# Tuning a nanobody against ferrous iron transport protein A

Target, ferrous iron transport protein A from a Chloroflexaceae bacterium: MSDTPQPAPSSPLIPLSLIACGQWVRVRDVTADAKSSHRLQDLGIVRGARLRMVQDDGRLLLVAVGDTRIGLARGLAQRVRVQIEEECAA

Starting nanobody: QVQLVETGGGLVQAGGSLRLSCATSGFISSAALRGWYRQAPGKERELVASINNNGRIYYADSVKGRFTISRDNAKNTISLEMNSLKPDDTAVYYCNIQDLRRASGNNWGQGTQVTVSS

Computed backbone of the complex, before any changes:
Amino acid sequence: MSDTPQPAPSSPLIPLSLIACGQWVRVRDVTADAKSSHRLQDLGIVRGARLRMVQDDGRLLLVAVGDTRIGLARGLAQRVRVQIEEECAA
Amino acid sequence: QVQLVETGGGLVQAGGSLRLSCATSGFISSAALRGWYRQAPGKERELVASINNNGRIYYADSVKGRFTISRDNAKNTISLEMNSLKPDDTAVYYCNIQDLRRASGNNWGQGTQVTVSS
Repeated sequence: MSDTPQPAPSSPLIPLSLIACGQWVRVRDVTADAKSSHRLQDLGIVRGARLRMVQDDGRLLLVAVGDTRIGLARGLAQRVRVQIEEECAA
Repeated sequence: QVQLVETGGGLVQAGGSLRLSCATSGFISSAALRGWYRQAPGKERELVASINNNGRIYYADSVKGRFTISRDNAKNTISLEMNSLKPDDTAVYYCNIQDLRRASGNNWGQGTQVTVSS
């Protein structure tokens, strides 16, 4: 007899457009059309990318990708699916 | 710690309606995101709808115009009104609360089966 460990449920995938300011997130999926996907890819917003939500002024989300800050229209941002990550120490 | 209990699942004919309800208890962060997810056999769990504390709402393209998410803070419930149901909506539906400030700050319910027959 053995108990099969149940893994903890994974963190949910969240639309980037719903993330609060200051949050670190990891991109898990992008569900945009081909033109929008290419633009996001050129900006470094691809699976595995780490982003920080800098500012949400209602029309644009300002996100940090590495040292670069990028303004995304809310409609485009909602096509980017992310998971919450812990803030890096120091 | 948050506990979540889904109710309202069942068997319904295509074109029918169901209303799912998620009772929440325990402490809920002021930075919480509330959502409904679903998982069909052999598929990954997918986001259906979510609502943040500011009232901003997201719907998956496959459910827009047919599903409505709502919350009632006084009753500590999250609801999903499902209309014009299709066989492709067949899945186990889960509610989730994610504390947006912490990666480990999410909680899932046990799930409720929704089956839509043609």

Numbering runs sequentially along each chain, without an antibody scheme. The target site includes a loop from S11 to P15, nearby L18, helix residues R74, Q78 and R79, and strand residues R81 and I84. The nanobody meets it with its CDR loops and framework.

All structures and binding outcomes here are computed rather than measured, so they may be mistaken. Each step mutates the reference, the best nanobody so far.

## Step 1

Q: Is R56->E in CDR2 predicted to make a better or a worse binder?

A: Neither; it stays comparable and is not kept. Glutamate replaces a like-charge encounter with target R74 by a salt bridge, but sits near negative target D56. The two effects may cancel.

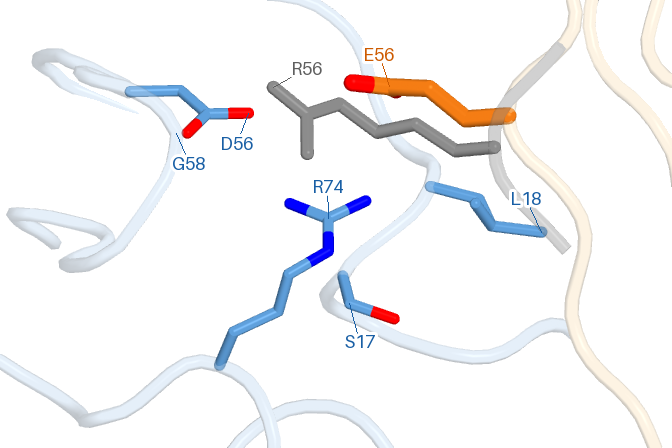
R56->E near target D56, G58 and R74, with the old side chain gray, the new one orange and target residues blue. Here and below, any dashes link polar atoms that lie close in one sampled model; the text goes by what most predictions agree on, which may be fewer bonds.

## Step 2

Q: Would N96->R with R102->Y, both in CDR3, be expected to raise or lower binding?

A: Lower it sharply, so both are dropped. N96 rests against target P12, while R102 only grazes target I84. The variant cannot be placed reliably. A long, charged residue may crowd P12, but neither mutation is isolated.

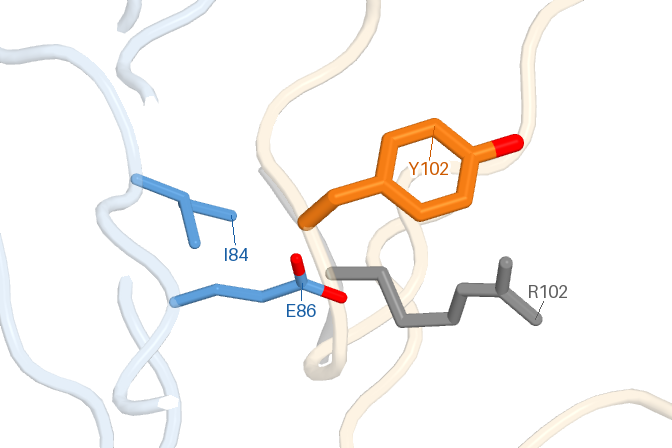
R102->Y with target I84 and E86.

## Step 3

Q: Is R56->T predicted to let the binder engage the target more strongly?

A: No, about as strongly, and R56 stays. Threonine gives up the contact with target R74 and touches target L18 instead. Removing the positive charge is apparently not enough to help.

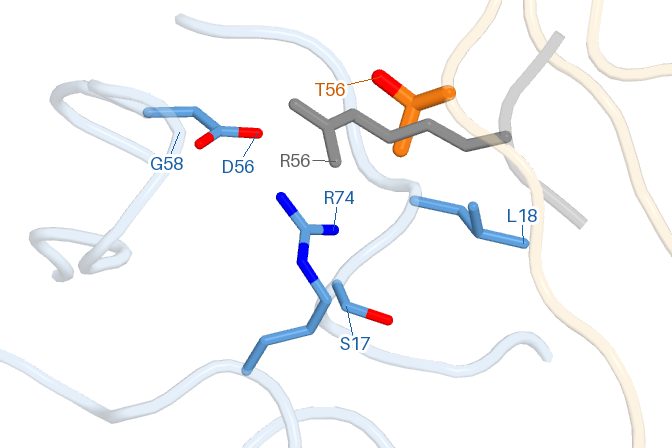
R56->T near target L18, D56 and R74.

## Step 4

Q: Is L100->R in CDR3 a predicted improvement on the reference?

A: No, a setback, and it is dropped. Leucine lies against target I84, whereas the arginine variant has no dependable pose. A charged group plausibly suits this hydrophobic contact poorly.

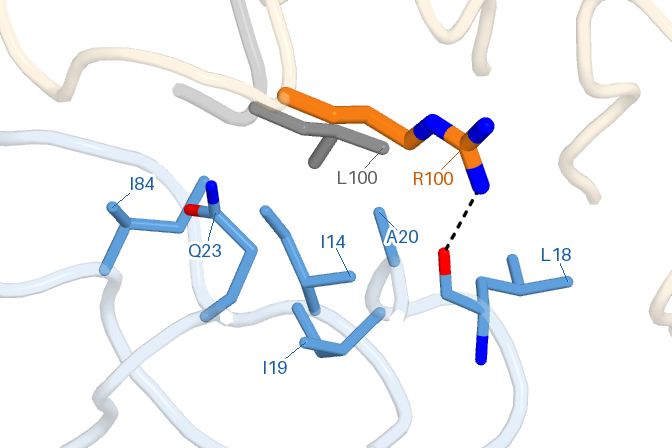
L100->R near target I19, Q23 and I84.

## Step 5

Q: Does N106->G in CDR3 give a better or a worse binder in the model?

A: Neither, so N106 stays. Glycine loses the hydrogen bond to target S11 and the contact with target P12, and binder A103 loses its backbone bond to S11. These interactions seem to contribute little.

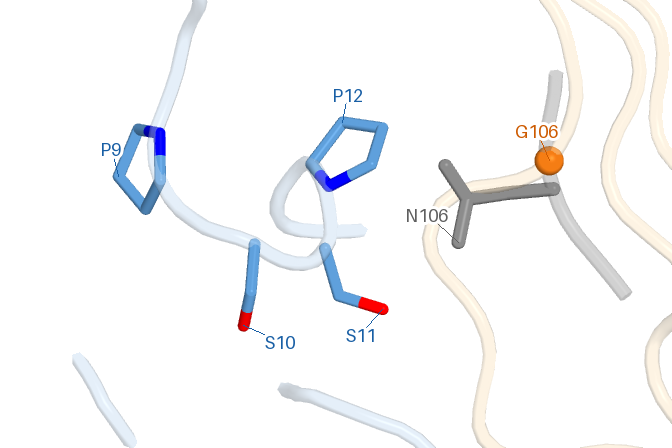
N106->G beside target P9 to P12.

## Step 6

Q: Would R56->Y with Q98->Y in CDR3 be expected to raise or lower binding?

A: Raise it, most likely, and this variant becomes the reference. Y56 still lies against target R74, now without charge repulsion, and both touches target G58 and hydrogen-bonds to its backbone. Y98 retains glutamine's contacts with target P12 and I84, adding I14 and a hydrogen bond to S11. Tyrosine's broad ring and polar tip seem to suit both spots, though the credit cannot be divided.

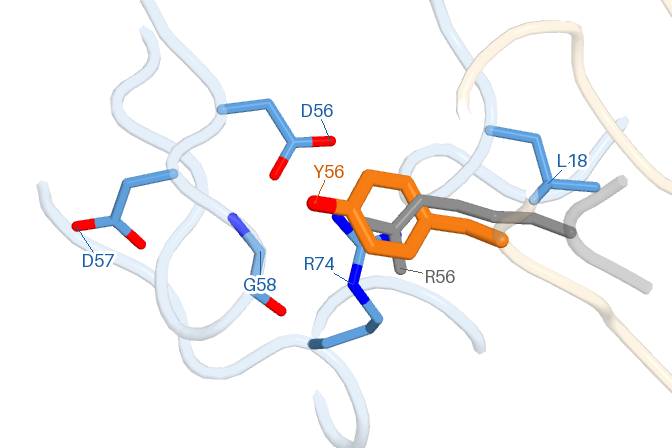
R56->Y near target D56, G58 and R74.

## Step 7

Q: Are N52->L in CDR2 and L100->Q predicted to make the binder engage more strongly?

A: No, less strongly, and both are dropped. Like asparagine, L52 only brushes target L18. In this reference, L100 contacts target I19 and I84 and bonds through its backbone to Q23. Glutamine keeps these and adds hydrogen bonds to the backbone of target L18 and A20.

However, the pose shifts: binder Y98 loses target S11 and P12, and binder A103 loses its backbone bond to target E86. These losses may outweigh the gains, and either mutation could be responsible.

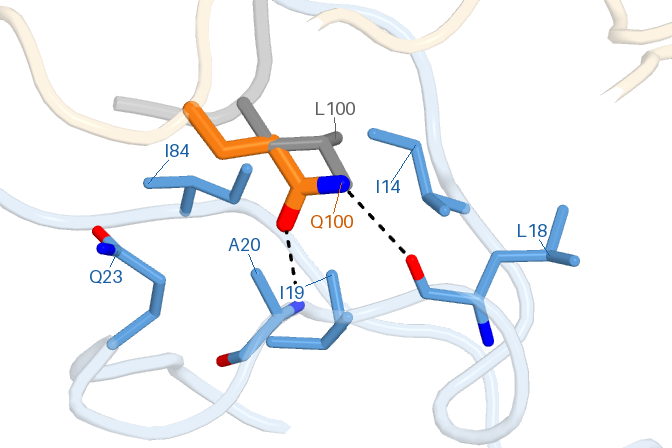
L100->Q among target L18, I19, A20, Q23 and I84.

## Step 8

Q: Is L100->I with R102->Y a predicted improvement on the reference?

A: No, roughly equal, and neither is kept. Isoleucine holds target I84 and touches A20 and Q23, but loses I19 and the backbone bond to Q23. Y102 merely skims target E86, while binder N52 gains contact with target L18. This tolerance of tyrosine hints that N96->R causes the loss in step 2, although the backgrounds differ.

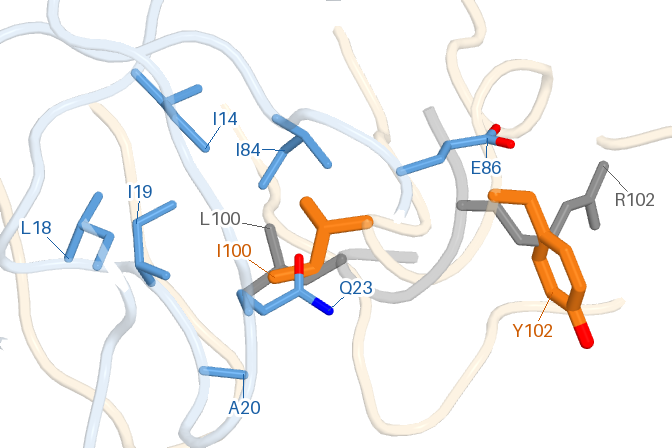
L100->I and R102->Y near target A20, Q23, I84 and E86.

## Step 9

Q: Is N52->T predicted to make a better or a worse binder?

A: A worse binder, so N52 stays. Asparagine lightly touches target S17 and L18, and threonine only L18. Elsewhere, binder Y56 gains contact with target L18, and binder W108 with target P12. The contacts do not explain the decline.

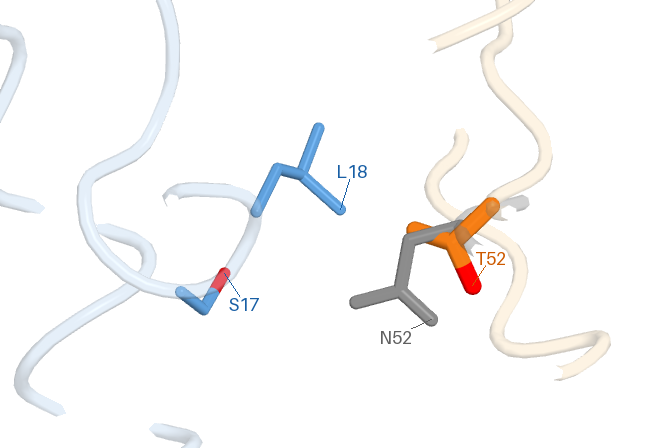
N52->T beside target S17 and L18.

## Step 10

Q: On the current reference, would L100->R be expected to raise or lower binding?

A: Lower it greatly, and it is dropped again. Leucine sits against target I19 and I84, and with arginine no trustworthy pose emerges. A second background supports the inference that this spot disfavors a long, charged side chain.

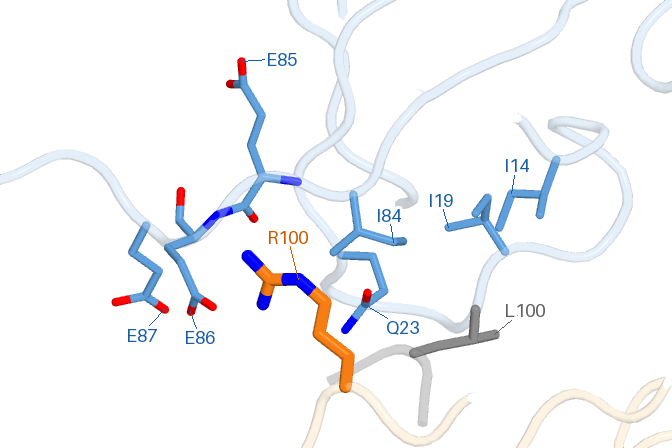
L100->R, laid onto the earlier design's pose, near target I19, Q23 and I84.

## Step 11

Q: Will N52->P let the binder engage more strongly, according to the model?

A: No, far less strongly, and it is discarded. N52 makes only glancing contact with target S17 and L18, yet the proline variant cannot be positioned with confidence. Proline restricts the backbone and lacks an amide hydrogen, so it may distort CDR2.

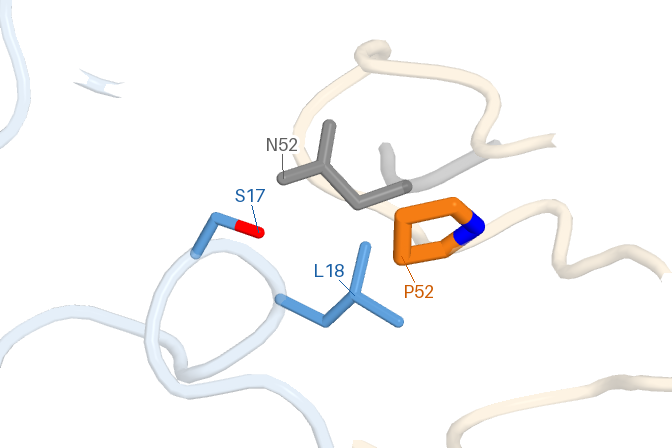
N52->P beside target S17 and L18.

## Step 12

Q: Is A103->H in CDR3 a predicted improvement on the reference?

A: No, it falls behind, and A103 stays. Alanine touches target E86 and makes backbone hydrogen bonds to S11 and E86. Histidine touches target I84 and E86 but loses those bonds, and binder N106 loses contact with target P12. The larger ring may displace the loop.

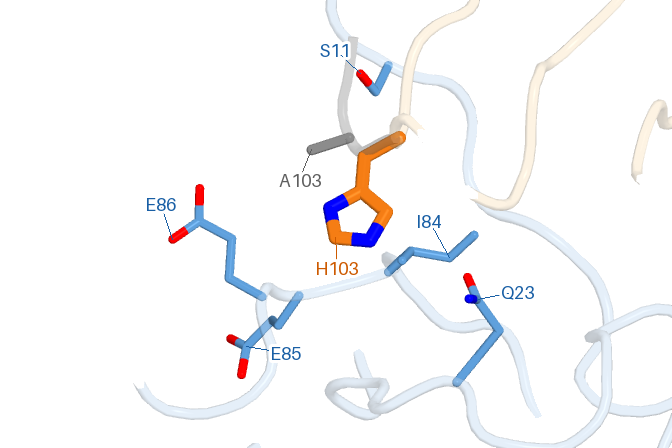
A103->H near target S11, I84 and E86.

## Step 13

Q: Are L33->A in CDR1 and L100->T predicted to make a better or a worse binder?

A: A worse binder, so both leucines stay. L33 covers target I14 and L18, and L100 covers target I19 and I84. The variant's pose is uncertain. Shrinking both probably removes useful hydrophobic contact, but their shares are unknown.

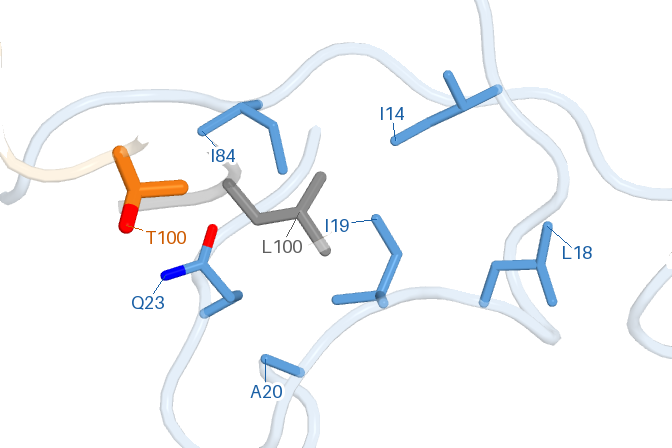
L100->T, laid onto the earlier design's pose, near target I19, Q23 and I84.

## Step 14

Q: Would Y58->M in CDR2 with Y98->V be expected to raise or lower binding?

A: Lower it, most likely, and both are dropped. Methionine preserves contact with target P15, L18 and Q78 but loses tyrosine's hydrogen bond to R81. Valine keeps target P12 and I14 but loses I84 and the bond to S11. New contacts of binder L100 with target A20, and binder W108 with target P12, apparently do not compensate.

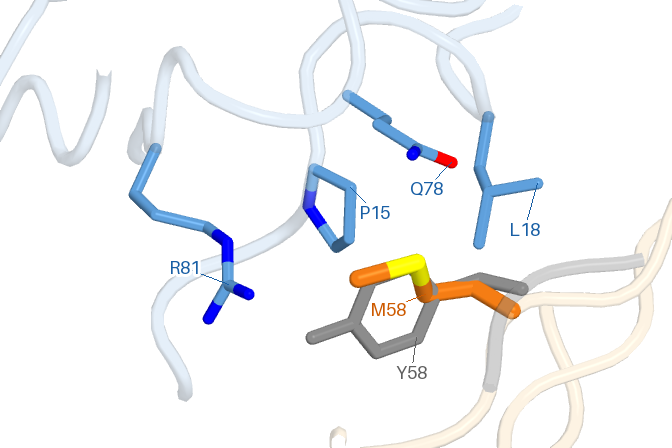
Y58->M near target P15, L18, Q78 and R81.

## Step 15

Q: Are N52->A and Y56->R predicted to make the binder engage more strongly?

A: No, less strongly, so the reference stands. Alanine loses the faint contact with target S17 and L18. Arginine forms a salt bridge with target D56, but gives up the hydrogen bond to G58 and puts positive charge beside R74 again. This fits a preference for tyrosine, though N52->A could also account for the loss.

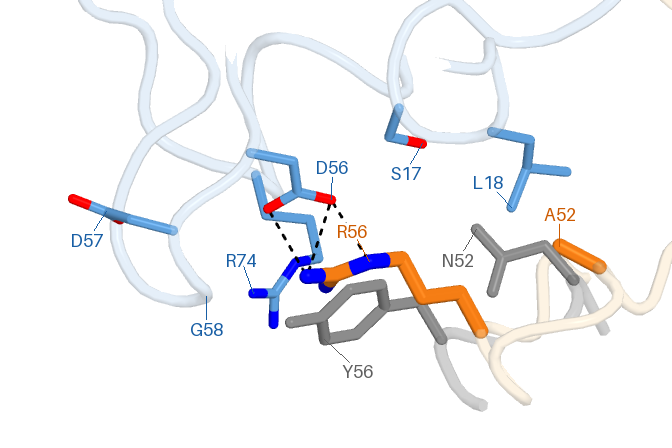
Y56->R and N52->A near target S17, L18, D56, G58 and R74.

## Step 16

Q: Is I28->T in CDR1 with Y98->R a predicted improvement on the reference?

A: Yes, an improvement, and both carry forward. Position 28 has no persistent target contact before or after. Arginine keeps target I14 and hydrogen-bonds to the backbone of P12, giving up tyrosine's other contacts.

Elsewhere, binder N52 gains a hydrogen bond to the backbone of target L18, binder Y56 meets target D56, and binder W108 meets target P12. The whole interface may be settling better, but neither mutation is tested alone.

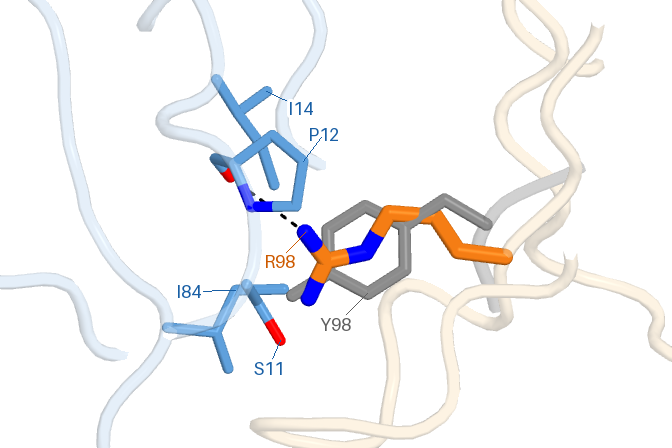
Y98->R near target S11, P12, I14 and I84.

## Step 17

Q: Is A32->P in CDR1 predicted to make a better or a worse binder?

A: A better binder, which becomes the reference. Neither residue touches the target consistently, and binder R98 even loses its bond to the backbone of target P12. Contacts do not explain the gain. Proline might steady the loop next to binder L33.

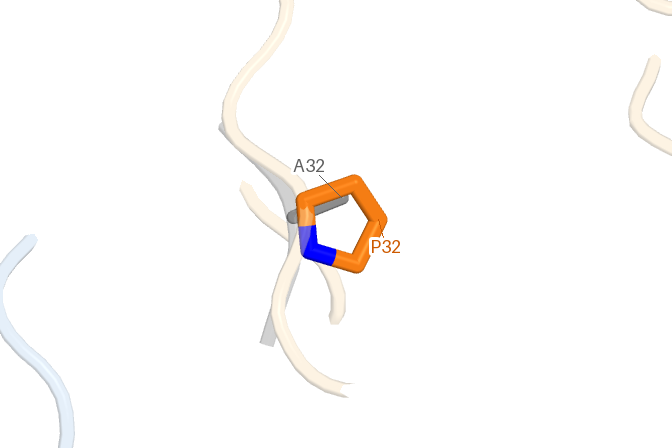
A32->P, with no target residue close enough to be drawn.

## Step 18

Q: Would Y58->S with R98->L be expected to raise or lower binding?

A: Lower it steeply, and both are dropped. Y58 spans target P15, L18 and Q78 and bonds to R81, while R98 lies against target I14. No reliable pose emerges for the variant. Serine is probably too small to replace the ring, though the leucine may also contribute.

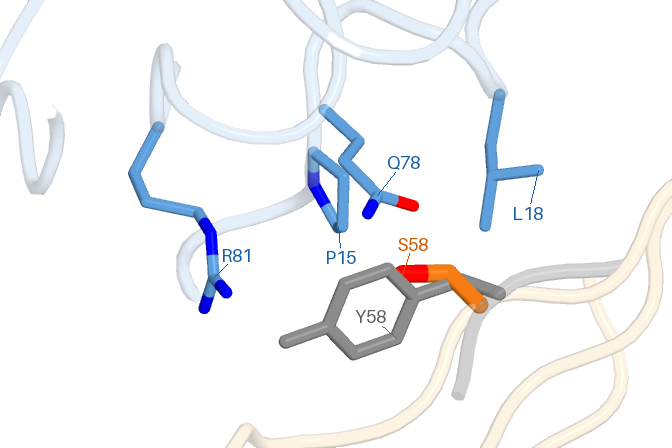
Y58->S near target P15, L18, Q78 and R81.

## Step 19

Q: Is L100->F predicted to let the binder engage more strongly?

A: No, far less strongly, so L100 stays. Leucine contacts target I84, whereas phenylalanine leaves it for L18, I19 and A20. Being hydrophobic seems insufficient here, and the ring may be the wrong size or shape.

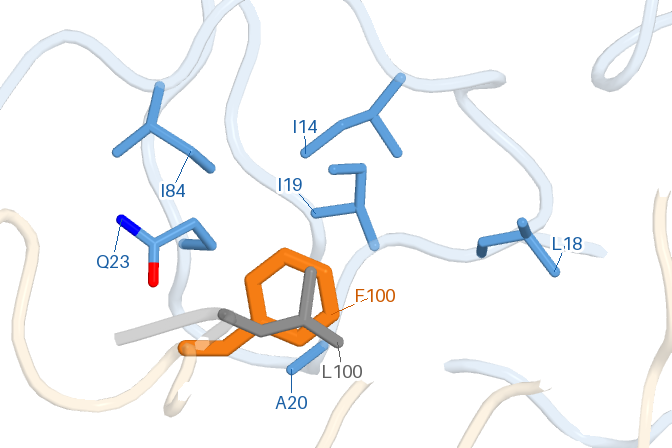
L100->F among target L18, I19, A20 and I84.

## The resulting design

The best design is the step 17 variant: QVQLVETGGGLVQAGGSLRLSCATSGFTSSAPLRGWYRQAPGKERELVASINNNGYIYYADSVKGRFTISRDNAKNTISLEMNSLKPDDTAVYYCNIRDLRRASGNNWGQGTQVTVSS

It carries I28->T, A32->P, R56->Y and Q98->R. It is predicted to bind far better than the starting nanobody, with moderate confidence in the modelled interface.

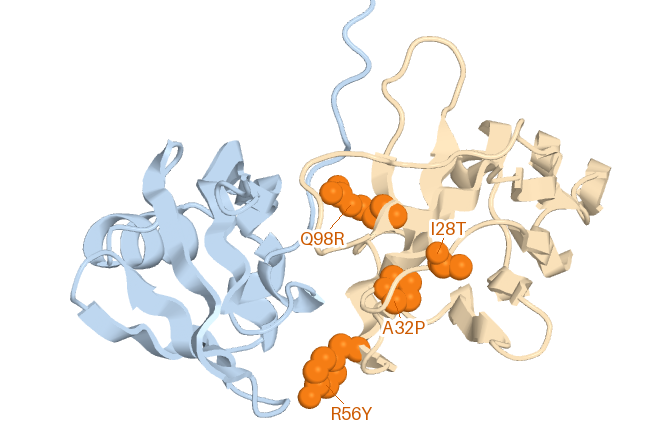
The whole final complex, with the target pale blue, the binder pale orange and side chains that differ from the start as orange spheres.

## What this target wants from a binder

The predictions favor close coverage of the target's nonpolar surface. Binder L33 and R98 meet target I14, and binder L100 meets target I84. Binder Y37 and W108 lie against target P12, and binder L47 against target P15, though these framework residues are never varied. Position 100 favors a medium aliphatic side chain, leucine or perhaps isoleucine. At 98, arginine and tyrosine each appear in improved pairs, and valine and leucine in poorer ones.

In CDR2, the predictions favor asparagine at 52, which bonds to the backbone of target L18, and tyrosines at 56 and 58. Y56 lies against target D56 and R74 and bonds to G58, while Y58 covers target P15, L18 and Q78 and bonds to R81. The evidence for both tyrosines comes from paired mutations. Binder D61, also never varied, forms a salt bridge with target R79. Small alanine suits 103, and proline at 32 helps without touching the target.

The predictions disfavor arginine or phenylalanine at 100, proline or threonine at 52, histidine at 103 and, less certainly, arginine at 96 or smaller residues at 33 and 58. Between oppositely charged target D56 and R74, reversing the binder's charge brings no expected gain, and added contacts elsewhere can accompany weaker predicted binding.